User: What surface does this minibinder cover on its target, a bacterial NAD-dependent epimerase/dehydratase family protein?

Target: MSVRLAAIWGPLGRPDSPFVALPRLVHGAARGTVPDRPAYAEDGIDLCHVEDCARGIALVQTAERLAHRTYNVGGGRVVRDAEVADAIRAARPDAALPLLAGRTPGAPDADAHLDLGRITADTGYRPVHDIRPRIAAYLDWLDGHPR

Starting binder: GEEEEEEYMEEQLDWVLEYLMPYLKKLAEEGEEEEEEEEEEEEENEEELEEELEEIKKLLKKAKPLVKVPPYLGVRFSEKLRKAMRKFIRKIEN

The two are predicted to dock like this:
Amino acid sequence: MSVRLAAIWGPLGRPDSPFVALPRLVHGAARGTVPDRPAYAEDGIDLCHVEDCARGIALVQTAERLAHRTYNVGGGRVVRDAEVADAIRAARPDAALPLLAGRTPGAPDADAHLDLGRITADTGYRPVHDIRPRIAAYLDWLDGHPR
Amino acid sequence: GEEEEEEYMEEQLDWVLEYLMPYLKKLAEEGEEEEEEEEEEEEENEEELEEELEEIKKLLKKAKPLVKVPPYLGVRFSEKLRKAMRKFIRKIEN
């Protein structure tokens, strides 16, 4: 049985991710610093909160009947770095979140999210953790667990 | 390079596993709230569930990431893991 997870995010994740801008932006806001690596406003990725990832794995592994041997667990859409910055500003209005306009040159844009048709049909899995409330919770958690 | 990507993906897998175990424990606690058990049976059931969770944890540690397109993480799980997790969930649904 194989599972493919979208880009995992949430507390306890690596603060300086080489692949995902979200933790760099969140940790920078929590520290009052600007991340070394720039983020582009229109860059995006399928983000799956770590609690949804864990639940999706559990649902697949415990399902009574599975029609397939490979399943995707994801957030169901592409989240743009501008949207991440907006969520951070909603929780921390004074955060400095410099984003470059546009997309990273040469980066793919369209259809980056994983299809959830199989996992939903066989397990009822749907992502339930929205970016805005979970980023607020992430920032709150960092206040008690600085990184 | 490929070594940095493999280390990142192993770290990501370990991270998800740290959330998976408490999620399974939460499911066990919800099962107990359905009044399936007397107090003495609850204590024995909790010990059995902890033993099963430890077996599940051992089987999860054997999983290795299949790095294909970072940051997306592919993982192959054993059939033993599925059997252990299904056994666990059946106990909490009784």
């Amino acid at each position: 049985m194989s599972v493919r997870l979208a880009a995992i995010w949430g507390p306890l994740g690596r603060p300086d991710s080489p692949f995902v801008a979200l933790p760099r932006l969140v940790h920078g806001a929590a520290r009052g610093t600007v991340p070394d690596r720039p983020a582009y406003a229109e860059d995006g990725i399928d983000l799956c909160h770590v609690e949804d990832c864990a639940r999706g794995i559990a649902l697949v592994q415990t399902a009574e009947r599975l029609a397939h041997r490979t399943y995707n667990v994801g957030g169901g859409r592409v989240v743009r770095d501008a949207e991440v910055a907006d969520a951070i500003r909603a929780a921390r209005p004074d955060a400095a979140l410099p984003l470059l306009a546009g997309r990273t040159p040469g980066a793919p844009d369209a259809d980056a999210h994983l299809d959830l048709g199989r996992i939903t049909a066989d397990t009822g899995y749907r992502p339930v953790h929205d970016i805005r409330p979970r980023i607020a919770a992430y920032l709150d958690w960092l206040d008690g667990h600085p990184r | 390079g490929e070594e940095e990507e493999e280390e990142y993906m192993e770290e990501q897998l370990d991270w998800v596993l740290e959330y998976l175990m408490p999620y399974l424990k939460k499911l066990a606690e919800e099962g107990e709230e359905e009044e399936e058990e007397e107090e003495e049976e609850e204590e024995e059931n909790e010990e059995e569930l902890e033993e099963e969770l430890e077996e599940i944890k051992k089987l999860l540690k054997k999983a290795k990431p299949l790095v294909k397109v970072p940051p997306y993480l592919g993982v192959r799980f054993s059939e033993k893991l599925r059997k252990a997790m299904r056994k666990f969930i059946r106990k909490i649904e009784n």

Advisor: It covers an exposed strand edge around target V3 and L5, the loops bearing L12 and F19, and the helix from V50 to T62. All structures and effects here are computed, and none has been confirmed by experiment. Each candidate is compared with the parent, the best design so far.

User: What does Q12Y+F77L do to the binder?

Advisor: It ranks lower. Y12, in helix 1, rests against target I8, which glutamine only grazed. But loop residue 77 loses target I57 as a leucine, and binder Y8 loses its hydrogen bond to target S17. Either replacement could be responsible.

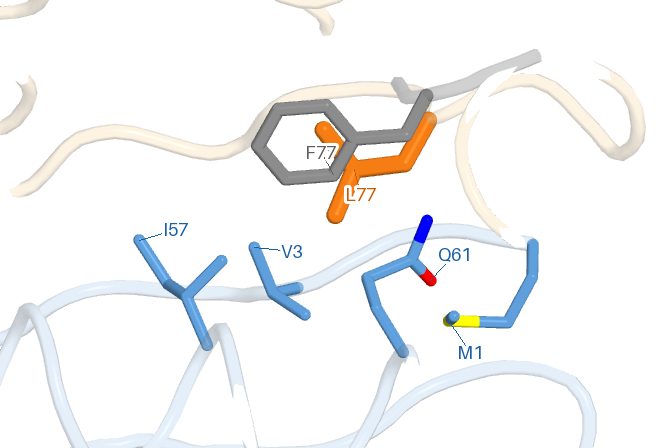
F77L beside target M1, V3, I57 and Q61, with the old side chain gray, the new one orange and target residues blue. Here and below, any dashes link polar atoms that lie close in one sampled model; the discussion ignores those that don't recur across predictions.

User: And R76H+M85R?

Advisor: This is predicted to diminish binding sharply. H76, in strand 2, gains hydrogen bonds to target M1 and S2, but position 85 in helix 3 leaves target A58, Q61 and T62. A charged arginine may suit methionine's niche poorly.

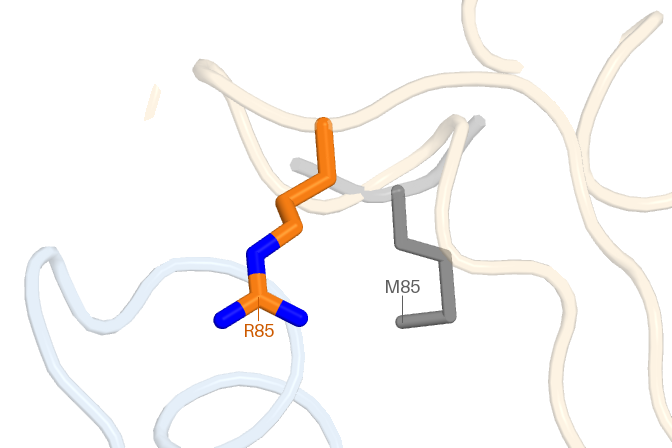
M85R, with the old binder laid onto the new pose and no target residue near enough to draw.

User: How about Y72I+F77K?

Advisor: It ranks far lower, with no reliable placement on the target. The parent's loop residue Y72 touches target A6, A7, I45, D46 and L114, while F77 covers V3 and I57. Losing either ring could plausibly loosen the fit.

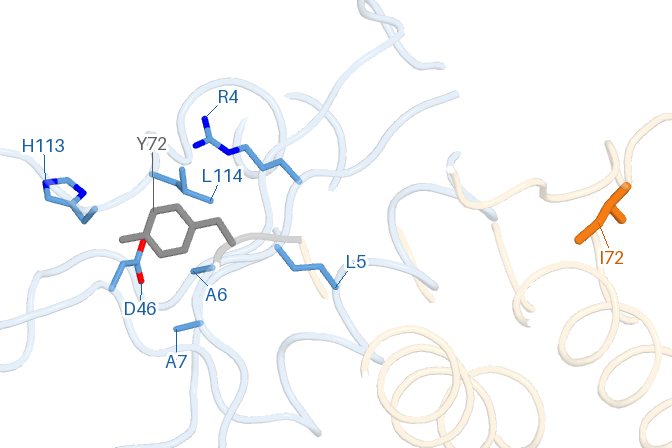
Y72I laid onto the parent's pose, near target A6, A7, D46 and L114.

User: What happens with L20V+V75I?

Advisor: The pair is predicted to boost binding and becomes the parent. I75 keeps strand 2's backbone pairing with target V3 and adds side-chain contact with V3 and L5. In helix 1, V20 keeps target A54 and trades A58 for I57. Both may fit this hydrophobic patch more snugly.

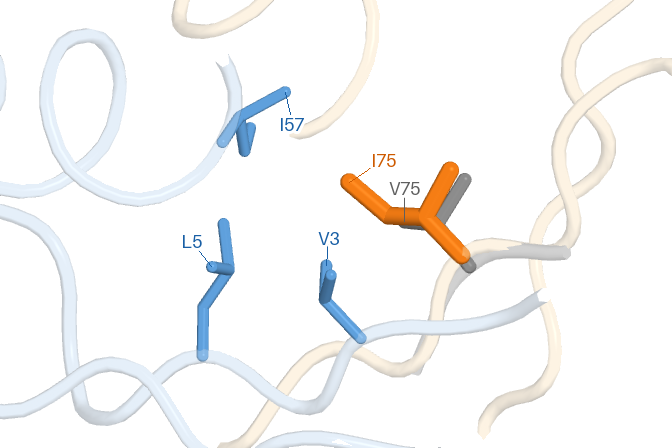
V75I with target V3, L5 and I57.

User: What about V20G+G74K?

Advisor: That ranks much lower. G20 loses target I57 and only brushes A54, and glycine tends to destabilize helices. K74, in strand 2, reaches target S2 but brings positive charge near R4, which may repel it.

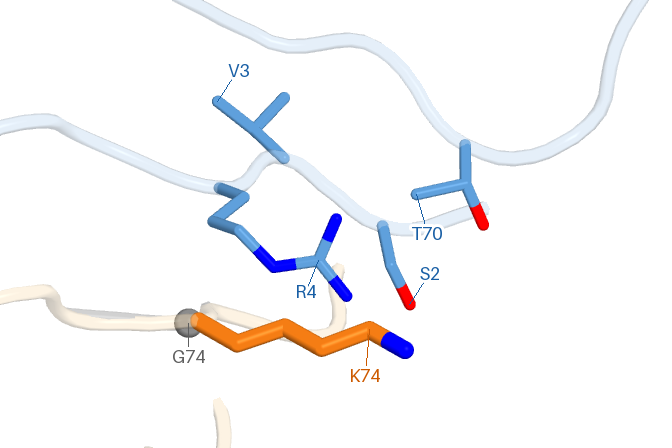
G74K near target S2, V3, R4 and T70.

User: How does F77Y+M85Q fare?

Advisor: It is predicted to diminish binding greatly. Y77 keeps phenylalanine's contacts and adds target Q61, whereas Q85 keeps only Q61, losing A58 and T62. As with arginine, a polar residue at 85 is a suspect, though the added hydroxyl at 77 may also cost.

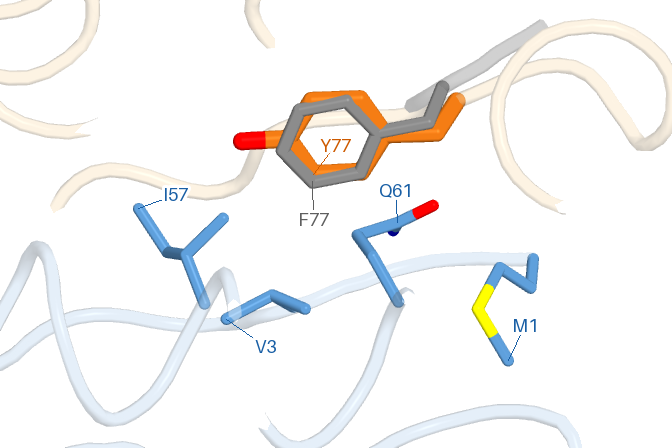
F77Y among target M1, V3, I57 and Q61.

User: And L66T+P71V?

Advisor: This candidate ranks far lower. Position 66, in strand 1, gives up only a faint touch on target S2. Loop residue 71 keeps target F19 but loses A7, V20 and I45, suggesting that proline's rigid ring helps seat the loop.

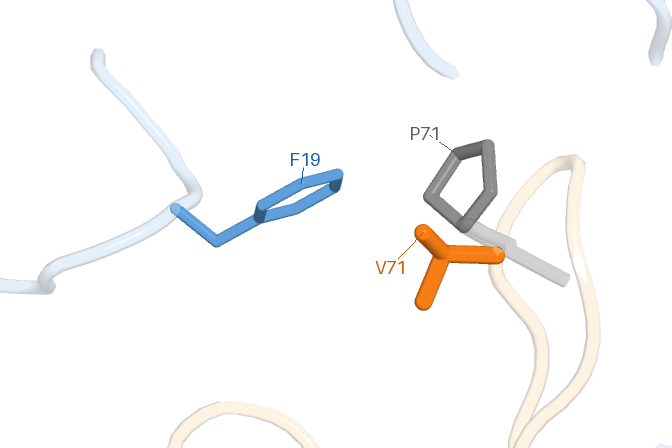
P71V by target F19, with the old binder laid onto the new pose.

User: What comes of Y23L+L73I?

Advisor: It ranks lower. In helix 1, L23 keeps target R55 and swaps A58 for A54. I73 keeps strand 2's backbone pairing and gains side-chain contact with target L5. Farther off, binder Y8 loses target R14 and its hydrogen bond to S17, so small shifts may spread.

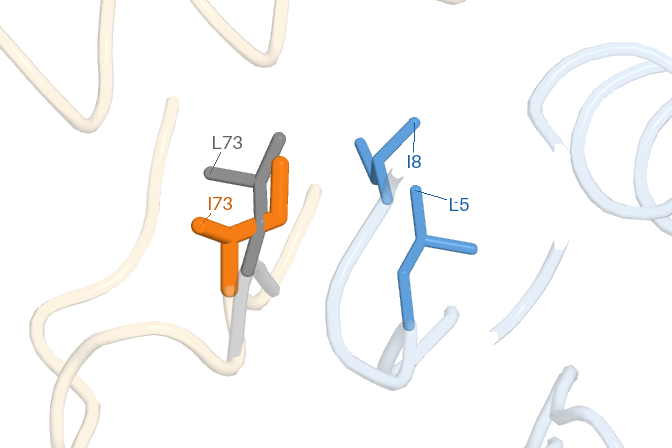
L73I next to target L5 and I8.

User: What about E5A+Y8Q in helix 1?

Advisor: They are predicted to diminish binding. A5 no longer reaches target F19. Y8 spanned target R14, S17, P18 and F19, hydrogen-bonding to S17, while Q8 keeps only P18. The smaller side chains probably leave this loop poorly covered.

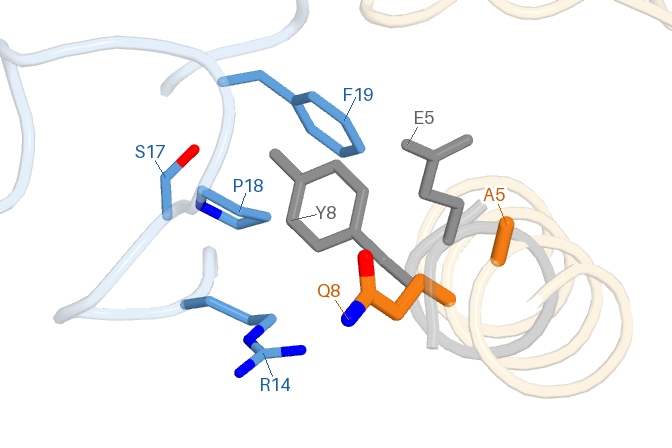
Y8Q and E5A facing target R14, S17, P18 and F19.

User: And L73I+R86I?

Advisor: Again the candidate ranks lower. Position 73 keeps its backbone pairing with target L5. In helix 3, I86 still touches target T62 but loses E64 and the hydrogen bond to A63's backbone, which isoleucine's side chain cannot make.

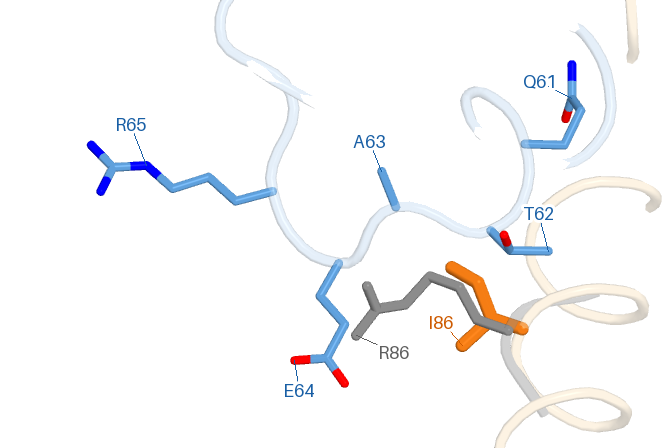
R86I near target T62, A63 and E64.

User: What does L73A+I89T give?

Advisor: It is predicted to diminish binding. A73 still pairs with target L5, but T89, in helix 3, scarcely reaches T62, where isoleucine rested. Binder I75 also loses side-chain contact with target V3, so the smaller residues may slacken the packing.

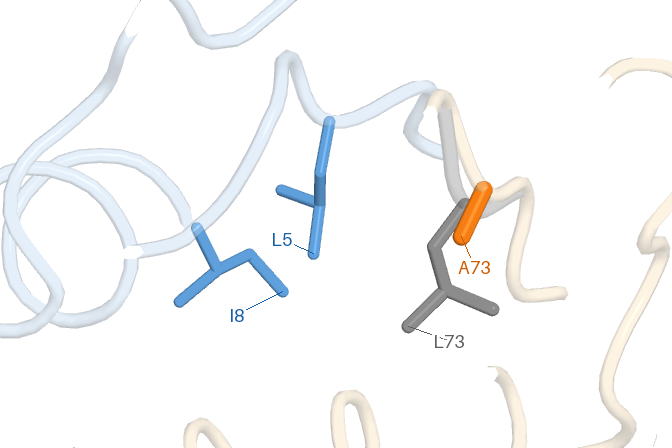
L73A beside target L5 and I8.

User: How about V16F+P70H?

Advisor: It ranks far lower, and no dependable pose emerges. The parent's V16, in helix 1, nestles among target L5, I8, V50 and C53, where phenylalanine may be too bulky. The loop's P70 lay against target F19, so its loss could matter too.

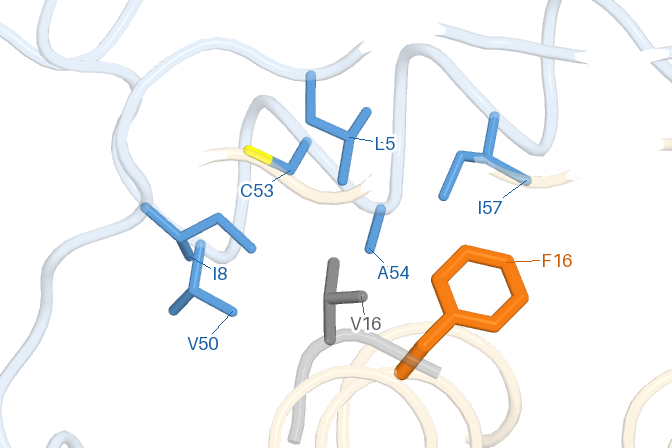
V16F laid onto the parent's pose, among target L5, I8, V50 and C53.

User: And Y8E+W15D?

Advisor: This ranks lower. E8 forms a salt bridge with target R14 but loses the hydrogen bond to S17. Also in helix 1, W15 covered target I8, W9, G10, L12, G13 and V50, whereas D15 keeps only L12. The new charge pair does not rescue the combination.

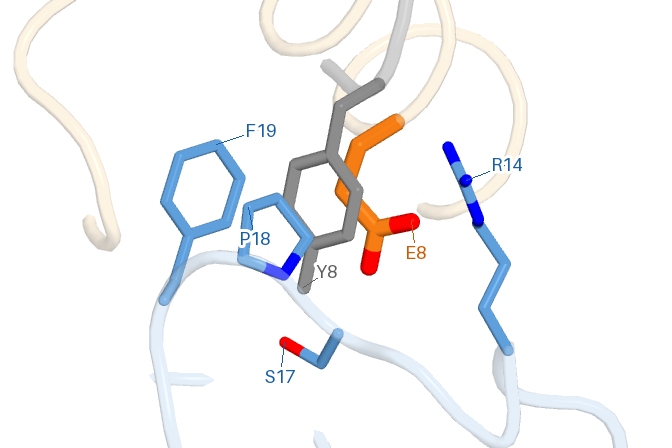
Y8E with target R14, S17, P18 and F19.

User: What about W15D+P22F?

Advisor: It is predicted to boost binding and becomes the parent. D15 only skims target L12, G13 and V50, and F22 grazes L12, which proline did not steadily touch. Elsewhere, binder E5 gains target P18 and binder M9 gains F19. The contacts hardly explain the result, though removing a proline may steady helix 1. Evidently W15 is dispensable here, which casts suspicion on Y8E in the previous candidate.

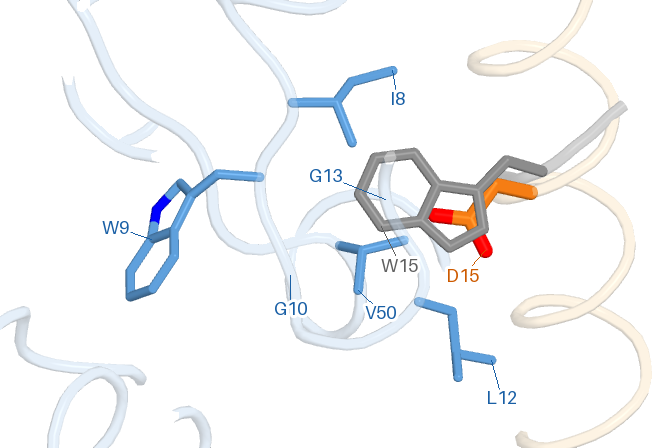
W15D near target I8, L12, G13 and V50.

User: How does L73M+F77P do?

Advisor: It ranks much lower, without a trustworthy pose. In this parent, L73 lies against target L5 and I8, and F77 hydrogen-bonds to M1 through its backbone. Proline lacks both the aromatic ring and a backbone NH, which may disrupt that edge, though methionine's share is unknown.

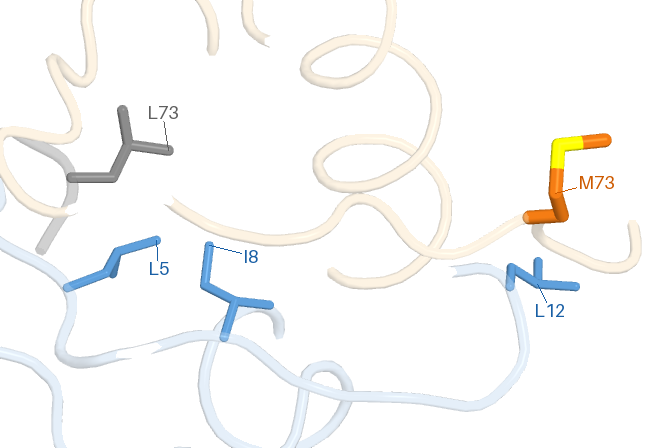
L73M laid onto the parent's pose, near target L5, I8 and L12.

User: And M9E+Q12Y?

Advisor: These helix 1 replacements are predicted to diminish binding substantially. E9 loses methionine's contact with target F19. Y12 still touches target I8 but lacks glutamine's hydrogen bond to its backbone. Binder Y8 loses its bond to target S17, as in the other Q12Y candidate, so tyrosine here may disturb its neighbor.

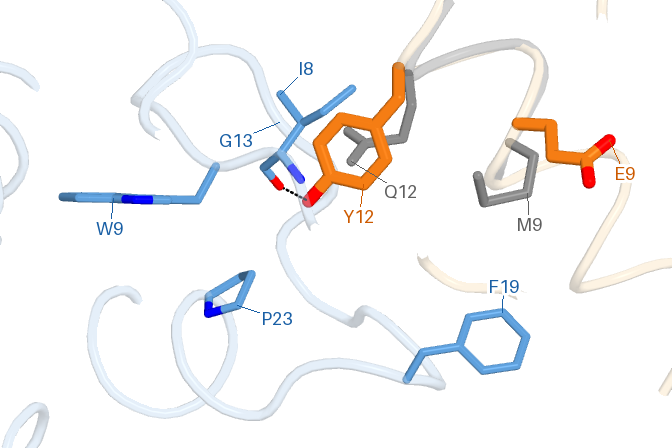
Q12Y and M9E near target I8, W9, G13, F19 and P23.

User: Which design is best overall?

Advisor: The one carrying W15D+L20V+P22F+V75I, which ranks far higher than the start and has a confidently predicted interface.

Its sequence: GEEEEEEYMEEQLDDVLEYVMFYLKKLAEEGEEEEEEEEEEEEENEEELEEELEEIKKLLKKAKPLVKVPPYLGIRFSEKLRKAMRKFIRKIEN

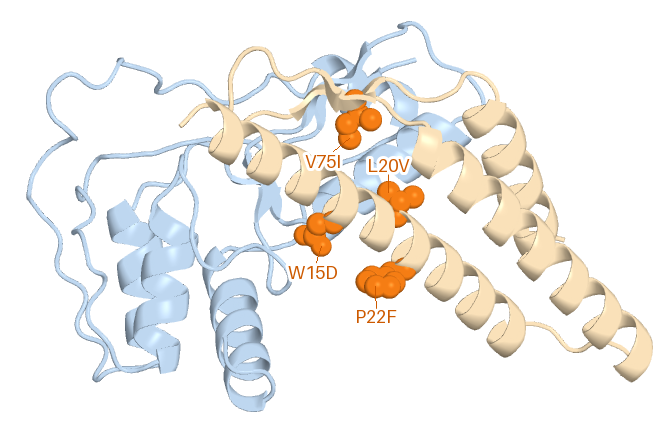
The final complex, with the target pale blue, the binder pale orange and side chains that differ from the start as orange spheres.

User: So what does this target want from a binder?

Advisor: Replacements came in pairs, so individual preferences are inferred. The predictions favor backbone pairing with target L5, V3 and M1 through binder L73, I75 and F77, backed by their hydrophobic side chains. Compact V16 and V20 suit the target's helix, with Y19 and Y23 alongside. Y8, M9, P70 and P71 cover target F19, while Y72 supplies a ring by I45 and L114. At the end of the target's helix, the predictions favor nonpolar M85 and I89, with R82 and R86 donating hydrogen bonds to the backbone.

They lean against bulk at binder positions 12 and 16, glycine at 20, positive charge at 74, polar residues at 85, and giving up the rings at 8, 71, 72 or 77.